# Mutating a minibinder against Bacillus 3-oxoacyl-ACP synthase

Target sequence, from Bacillus 3-oxoacyl-ACP synthase: MPEQCAVIREIIKEKNKVTWPILTTEEKELIENMLLCSLLSEEEILITYYEDDYLLTSYMTVVDIDPLNSAVVCTDAFYNRLILKFIDIIDVK

Starting minibinder: NPAMRSLQAGEAFYFMFMRRIREKKRRLERSGGDQEMIRRAEKLARKLEADHRQIQAMMRAVRAAQ

Co-folded model of the target and the binder:
């Protein structure tokens, strides 16, 4: 029954949709410091961020700060370059 | 004005990270910390200062076009 499968997929998609969390000032400061430490130490950190209403988590190294776009430039384990808006970053470990 | 708001956000982002850089550099210097990290912090500060000058020039151009 194709219609039931489509409805089930829509329900599953909506259940996986994540509301944008509200970060405290303290949490934002921790993220800022961890991003800076990654950049200065050239060490990988685990970044959790939003992309198209989904929460993604990946190991990345911060390689630059881009104030014009309010963003950080990162490279992942596959050496892909990613540009993450600061407001999309939820957690760093 | 959307362009001005975007540039103002970039300037706020610059001040935020510049404060973090100065704090980190100060802590490293007091602890006898990694000289390479201090050098990278200084290089990053210089790069961000150049970015800020570009942002300020763009803000002046936007204001002049109004």
């Amino acid at each position: 029954m194709p219609e039931q499968c489509a409805v089930i997929r829509e329900i599953i998609k909506e259940k996986n949709k994540v509301t944008w969390p509200i970060l405290t000032t303290e949490e934002k400061e921790l993220i800022e410091n961890m991003l800076l430490c990654s950049l200065l130490s050239e060490e990988e950190i685990l970044i959790t961020y939003y992309e198209d209403d989904y929460l993604l988590t990946s190991y990345m190294t911060v390689v630059d700060i881009d104030p014009l776009n309010s963003a950080v430039v990162c490279t992942d384990a596959f050496y892909n370059r990613l540009i993450l808006k600061f407001i999309d970053i939820i957690d760093v470990k | 004005n959307p362009a001005m708001r975007s540039l103002q956000a970039g300037e706020a982002f610059y001040f935020m990270f510049m404060r973090r850089i100065r704090e980190k550099k100060r802590r490293l210097e007091r602890s006898g910390g990694d000289q390479e990290m201090i050098r990278r912090a200084e290089k990053l500060a210089r790069k961000l200062e150049a970015d800020h000058r570009q942002i300020q020039a763009m803000m002046r151009a936007v204001r002049a076009a109004q």

All structures and outcomes here are computed predictions, and none has been confirmed by experiment.

## The charged contacts and their nonpolar neighbors

The first mutant combines M16Y and R40V in the binder, and predicted affinity decreases sharply. In the starting design, Met16 rests against target Glu32 and Phe86, while binder Arg40 forms a salt bridge with target Glu42 and a hydrogen bond to the backbone of target Leu40. Valine can make neither polar interaction, a plausible cost, although the mutant cannot be placed reliably on the target.

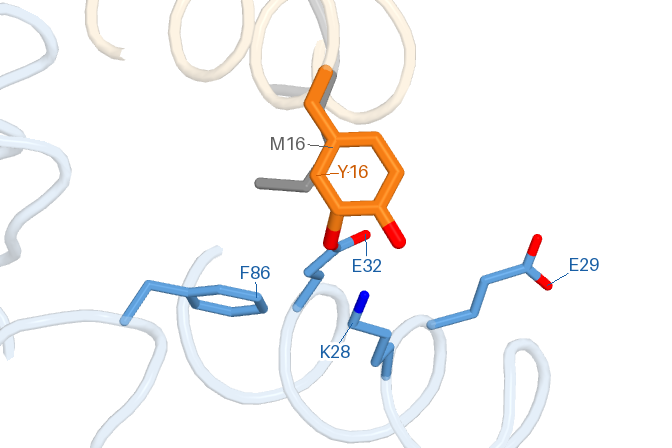
M16Y near target Glu32 and Phe86, with the old side chain in gray, the new one in orange and target residues in blue. Each close-up shows one of several predicted models, with close polar atoms joined by dashes; the discussion ignores those that don't recur across predictions.

R20Q with R40F is also strongly disfavored by the calculation. Binder Arg20 normally pairs with target Glu29 and Glu32, so this mutant removes positive charge opposite both acidic sites. No dependable complex emerges, and the lost salt bridges are a likely but unproven cause.

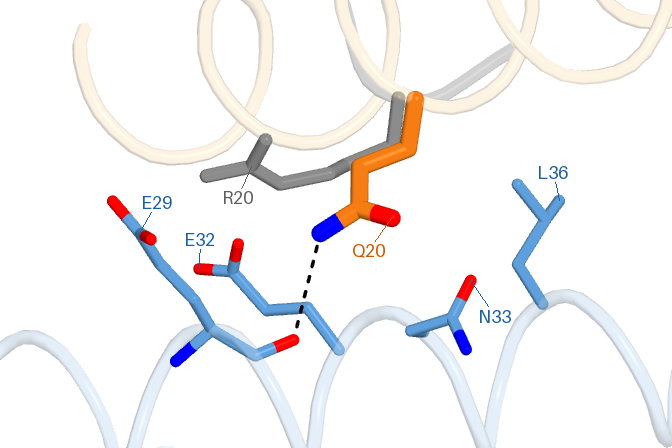
R20Q beside target Glu29, Glu32, Asn33 and Leu36.

With L48Y and M58Q, the binder is predicted to bind much more weakly. Its original Leu48 sits on target Ile65 and Pro67, and its Met58 on target Leu68. A bulky phenol and a polar amide may suit these nonpolar surfaces poorly, but the mutant's position is too uncertain to tell.

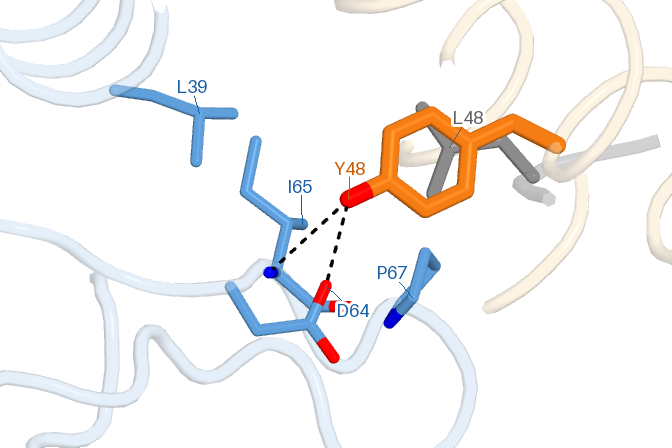
L48Y with target Leu39, Asp64, Ile65 and Pro67.

Pairing I21V with M37D causes a large drop in predicted affinity. Binder Val21 still reaches target Leu36, as isoleucine does, but binder Asp37 only grazes the target Leu40 that methionine covers. A carboxylate beside a leucine is probably costly, though the shorter side chain at 21 may contribute.

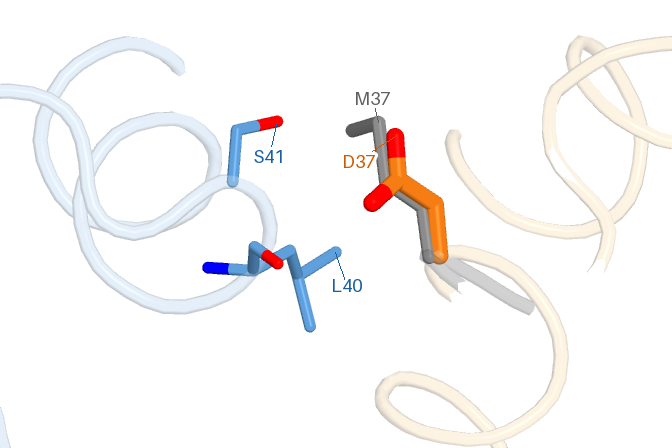
M37D next to target Leu40 and Ser41.

## Around target Pro67 and Leu39

The next mutant, A9K with Y14L, is heavily disfavored by the calculation. Binder residue 9 skims target Ser70 either way, and binder Leu14 makes fuller contact with target Pro67 than tyrosine does. Elsewhere, binder Leu48 loses Pro67 and binder Ala41 loses target Leu40, while other contacts form. These mixed changes do not explain so large a loss.

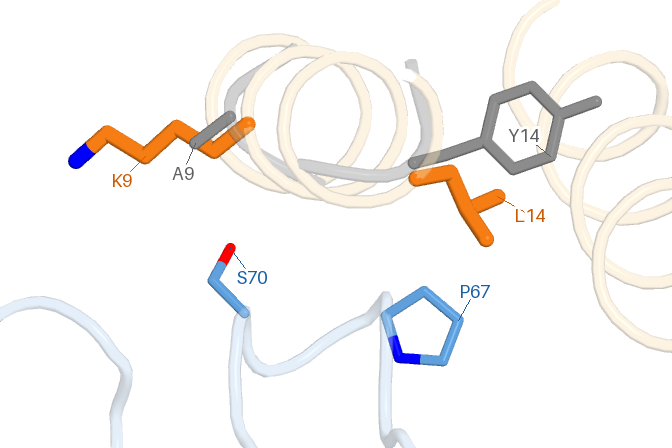
Y14L and A9K with target Pro67 and Ser70.

Y14Q plus L44D lowers predicted affinity steeply. In the starting design, binder Tyr14 only brushes target Pro67, whereas binder Leu44 lies against target Leu39. Aspartate would bring a charge into that hydrophobic contact, making it the likelier culprit, but there is no trustworthy structure to check.

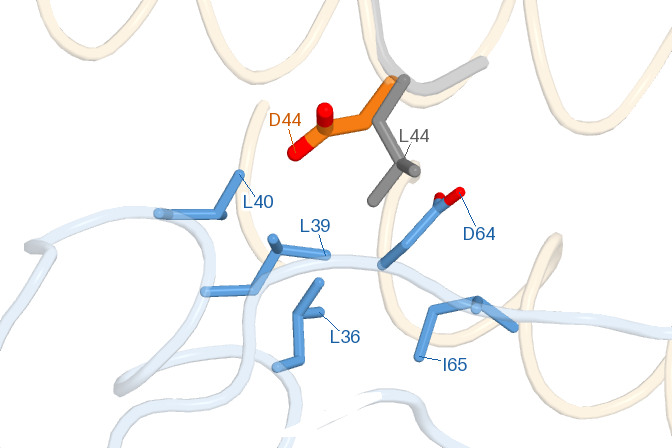
L44D, with the mutant laid onto the earlier design's pose, among target Leu36, Leu39, Leu40, Asp64 and Ile65.

A mutant carrying L44F and D51Y is predicted to bind far more weakly. Binder Phe44 keeps target Leu39 and adds Asp64 and Ile65. Binder Tyr51 keeps target Pro67, adds Leu68 and hydrogen bonds to the backbone of both. However, binder Phe13 loses its packing on target Ile65, binder Lys47 loses its hydrogen bond to that residue's backbone, and binder Phe17 leaves target Leu35. The new rings may gain their contacts at the expense of more useful ones.

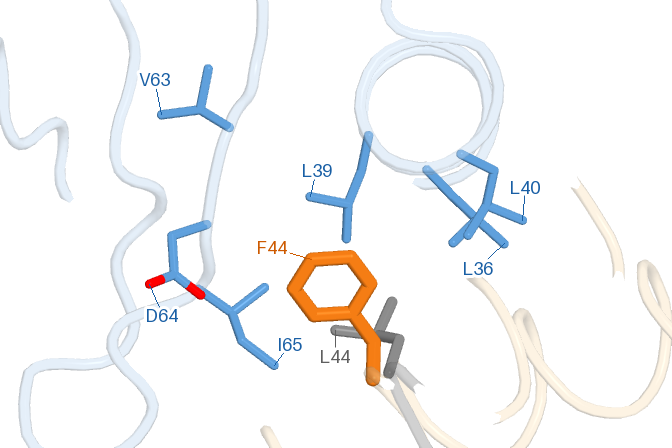
L44F with nearby target residues including Leu39, Asp64 and Ile65.

## Target Phe86 and the surrounding surface

F13W together with D51V is strongly disfavored in the calculation. Binder Phe13 spans target Ile65, Asp66, Pro67, Ser70, Ala71 and Phe86, of which tryptophan retains only Ser70 and Phe86. Binder Val51 still meets Pro67, but the hydrogen bond from binder Lys47 to Ile65 disappears again. Since both mutants lacking Asp51 lose this bond, the aspartate may help position the lysine. The starting design remains the running best.

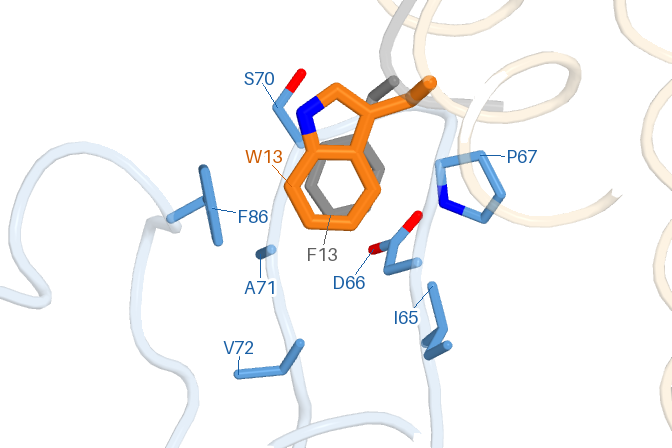
F13W among target Ile65, Asp66, Pro67, Ser70, Ala71 and Phe86.

With F13Y and M16I, predicted affinity increases, and this mutant becomes the running best. Binder Tyr13 keeps only target Ser70 and Phe86, just as tryptophan does, so that narrower footprint alone cannot explain the previous loss. Binder Ile16 holds target Glu32 but gives up Phe86, while binder Phe17 gains both and releases target Leu35. Repacking around Phe17 may be the benefit, though neither mutation can be credited separately.

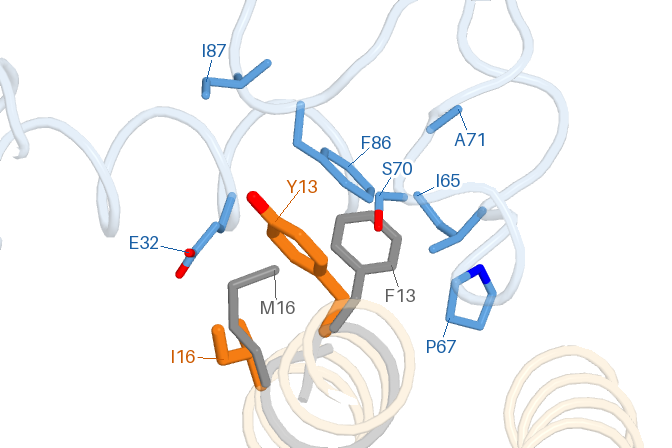
F13Y and M16I with target residues including Glu32, Ser70 and Phe86.

On this new background, I16M with A41L decreases predicted affinity. Both positions keep their partners, target Glu32 and Leu40 respectively. The neighboring binder Arg40, however, stops packing against target Leu40 and Glu42. The larger residue at 41 may crowd it, or methionine may simply fit less well at 16.

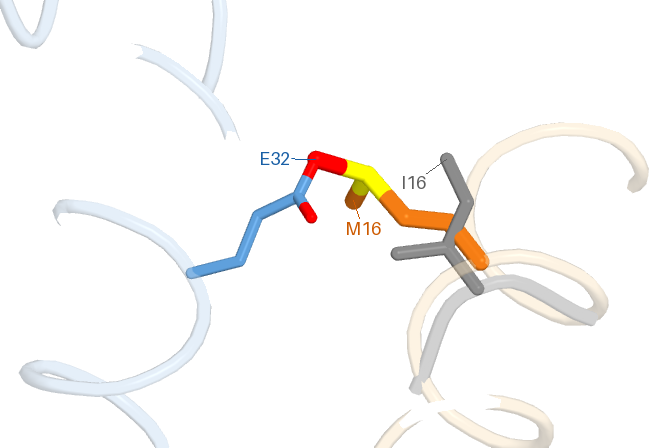
I16M beside target Glu32.

I21H and M58I give a binder predicted to bind much more weakly than the running best. Its Ile21 normally contacts target Leu36, a poor match for a polar imidazole, while its Met58 lies by target Leu68 in the starting design. No clear binding arrangement is found, so the role of each mutation stays open.

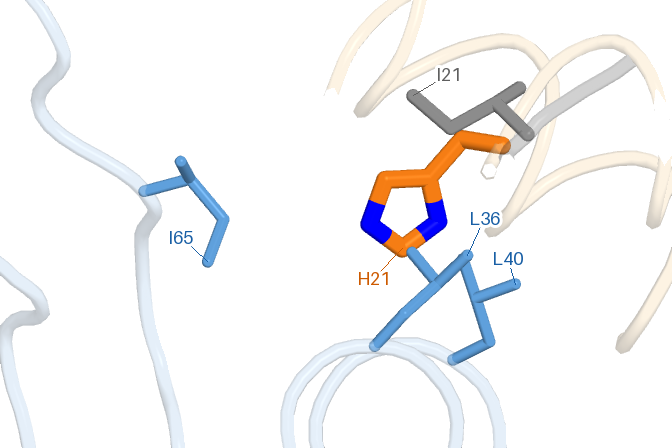
I21H, with the mutant laid onto the earlier design's pose, near target Leu36, Leu40 and Ile65.

The mutant with Y13V and Q54I is predicted to bind more tightly and takes over as the running best, carrying Ile16 forward. Binder Val13 keeps target Ser70 and Phe86 and adds Pro67. Binder Ile54 meets target Leu68 as glutamine does, but with a wholly nonpolar side chain. Binder Ile16 also picks up Phe86, and binder Phe17 regains target Leu35. A compact residue at 13 may let the first helix settle, and isoleucine may suit Leu68 better, but the effects are not separated.

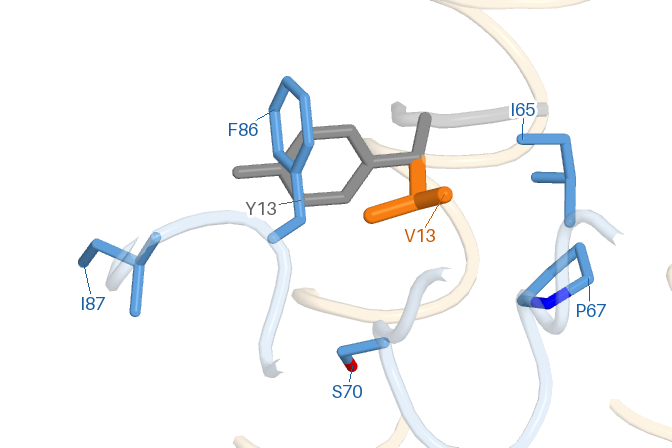
Y13V with target Ile65, Pro67, Ser70, Phe86 and Ile87.

## The target helix and the loop before Ser70

Adding R40Q and I55E makes predicted affinity fall sharply. Glutamine cannot replace the salt bridge from binder Arg40 to target Glu42, and glutamate puts a charge where binder Ile55 covers target Pro67 and Leu68. Either could be damaging, and the prediction settles on no reliable complex.

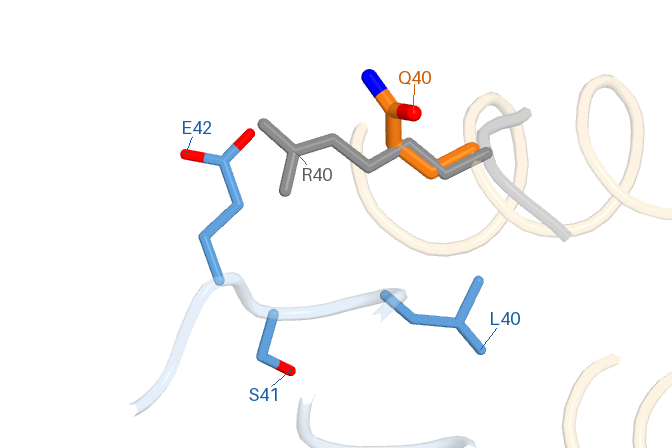
R40Q beside target Leu40, Ser41 and Glu42.

The calculation strongly disfavors F17L combined with L44I. Binder Phe17 reaches across target Glu32, Leu35, Ile65 and Phe86, whereas leucine meets only Leu36 and Ile65. Next to it, binder Ile16 loses Glu32 and Phe86. Binder Ile44 retains target Leu39 and adds Leu40, so the contacts point more toward the missing aromatic ring.

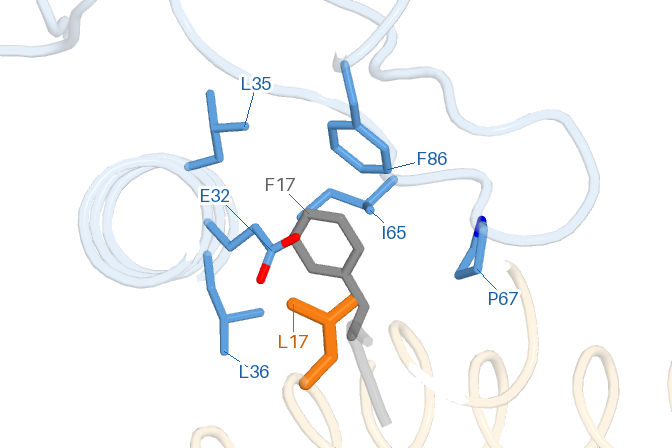
F17L among target Glu32, Leu35, Leu36, Ile65, Pro67 and Phe86.

When F17L comes with L44V instead, predicted binding is again far weaker, this time without a credible placement on the target. The ring at 17 is gone, and valine offers less reach toward target Leu39. The shared mutation is suggestive, but both mutants also replace binder Leu44.

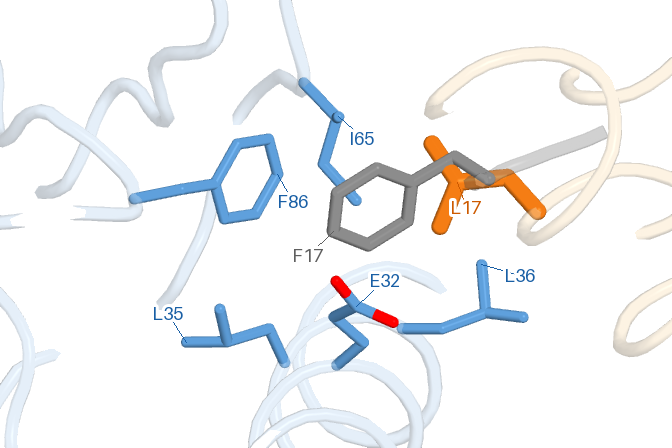
F17L with target Glu32, Leu35, Leu36, Ile65 and Phe86.

A9V with M58G reduces predicted affinity. Binder Val9, like alanine, hardly reaches target Ser70, and glycine removes the light contact of binder Met58 with target Leu68. On the first helix, Val13, Tyr14 and Ile16 lose target Ser70, Pro67 and Phe86 respectively. Both new residues are poorer helix formers than those they replace, so the cost may be indirect.

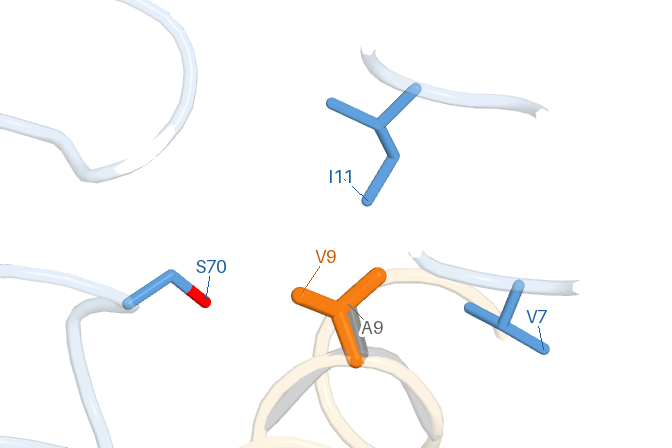
A9V, with the old binder laid onto the new pose, near target Val7, Ile11 and Ser70.

V13F and I16M restore the starting residues at both positions, and predicted affinity decreases greatly. Binder Phe13 adds target Ile65, Asp66 and Ala71 to valine's contacts, and binder Met16 has the same partners as isoleucine. Yet binder Phe17 loses target Glu32 and Phe86. The calculation therefore prefers Val13 and Ile16 as a pair, perhaps because they leave room for Phe17.

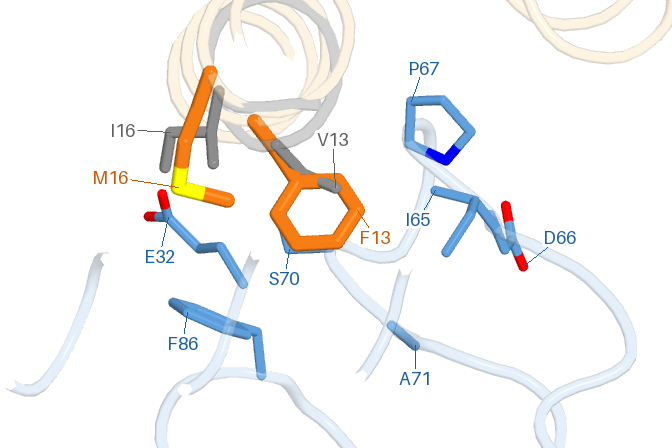
V13F and I16M with target residues including Glu32, Ile65, Pro67 and Phe86.

## The interface as a whole

The best design overall carries F13V, M16I and Q54I and is predicted to bind more tightly than the start, with a confidently modelled interface.

Final sequence: NPAMRSLQAGEAVYFIFMRRIREKKRRLERSGGDQEMIRRAEKLARKLEADHRIIQAMMRAVRAAQ

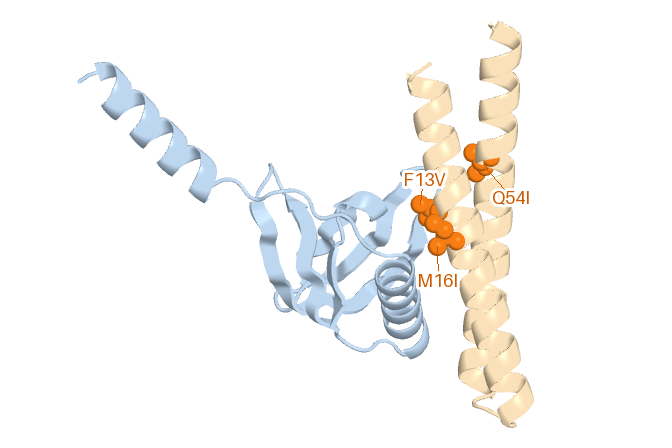
The whole final complex, with the target in pale blue, the binder in pale orange and side chains that differ from the start as orange spheres.

Because the mutations come in pairs, preferences at single positions are inferences. On the binder's first helix, the predictions favor Phe17 spanning target Glu32, Leu35, Ile65 and Phe86, supported by compact, branched Val13 and Ile16. They also favor aliphatic side chains opposite the target's nonpolar surface: binder Ile21 on Leu36, Ala41 on Leu40, Leu44 on Leu39, Leu48 on Ile65 and Pro67, and Ile54 and Ile55 around Leu68.

Around that core, the favored designs keep binder Arg20 against target Glu29 and Glu32, binder Arg40 against target Glu42, and binder Lys47 against target Asp64 and the Ile65 backbone, with binder Asp51 retained nearby. The predictions argue against removing those arginines, placing acidic residues at binder positions 37, 44 or 55, introducing aromatic rings at 44, 48 or 51, or putting glycine at 58. Extra contacts from a larger side chain appear to be worth little when its neighbors lose theirs.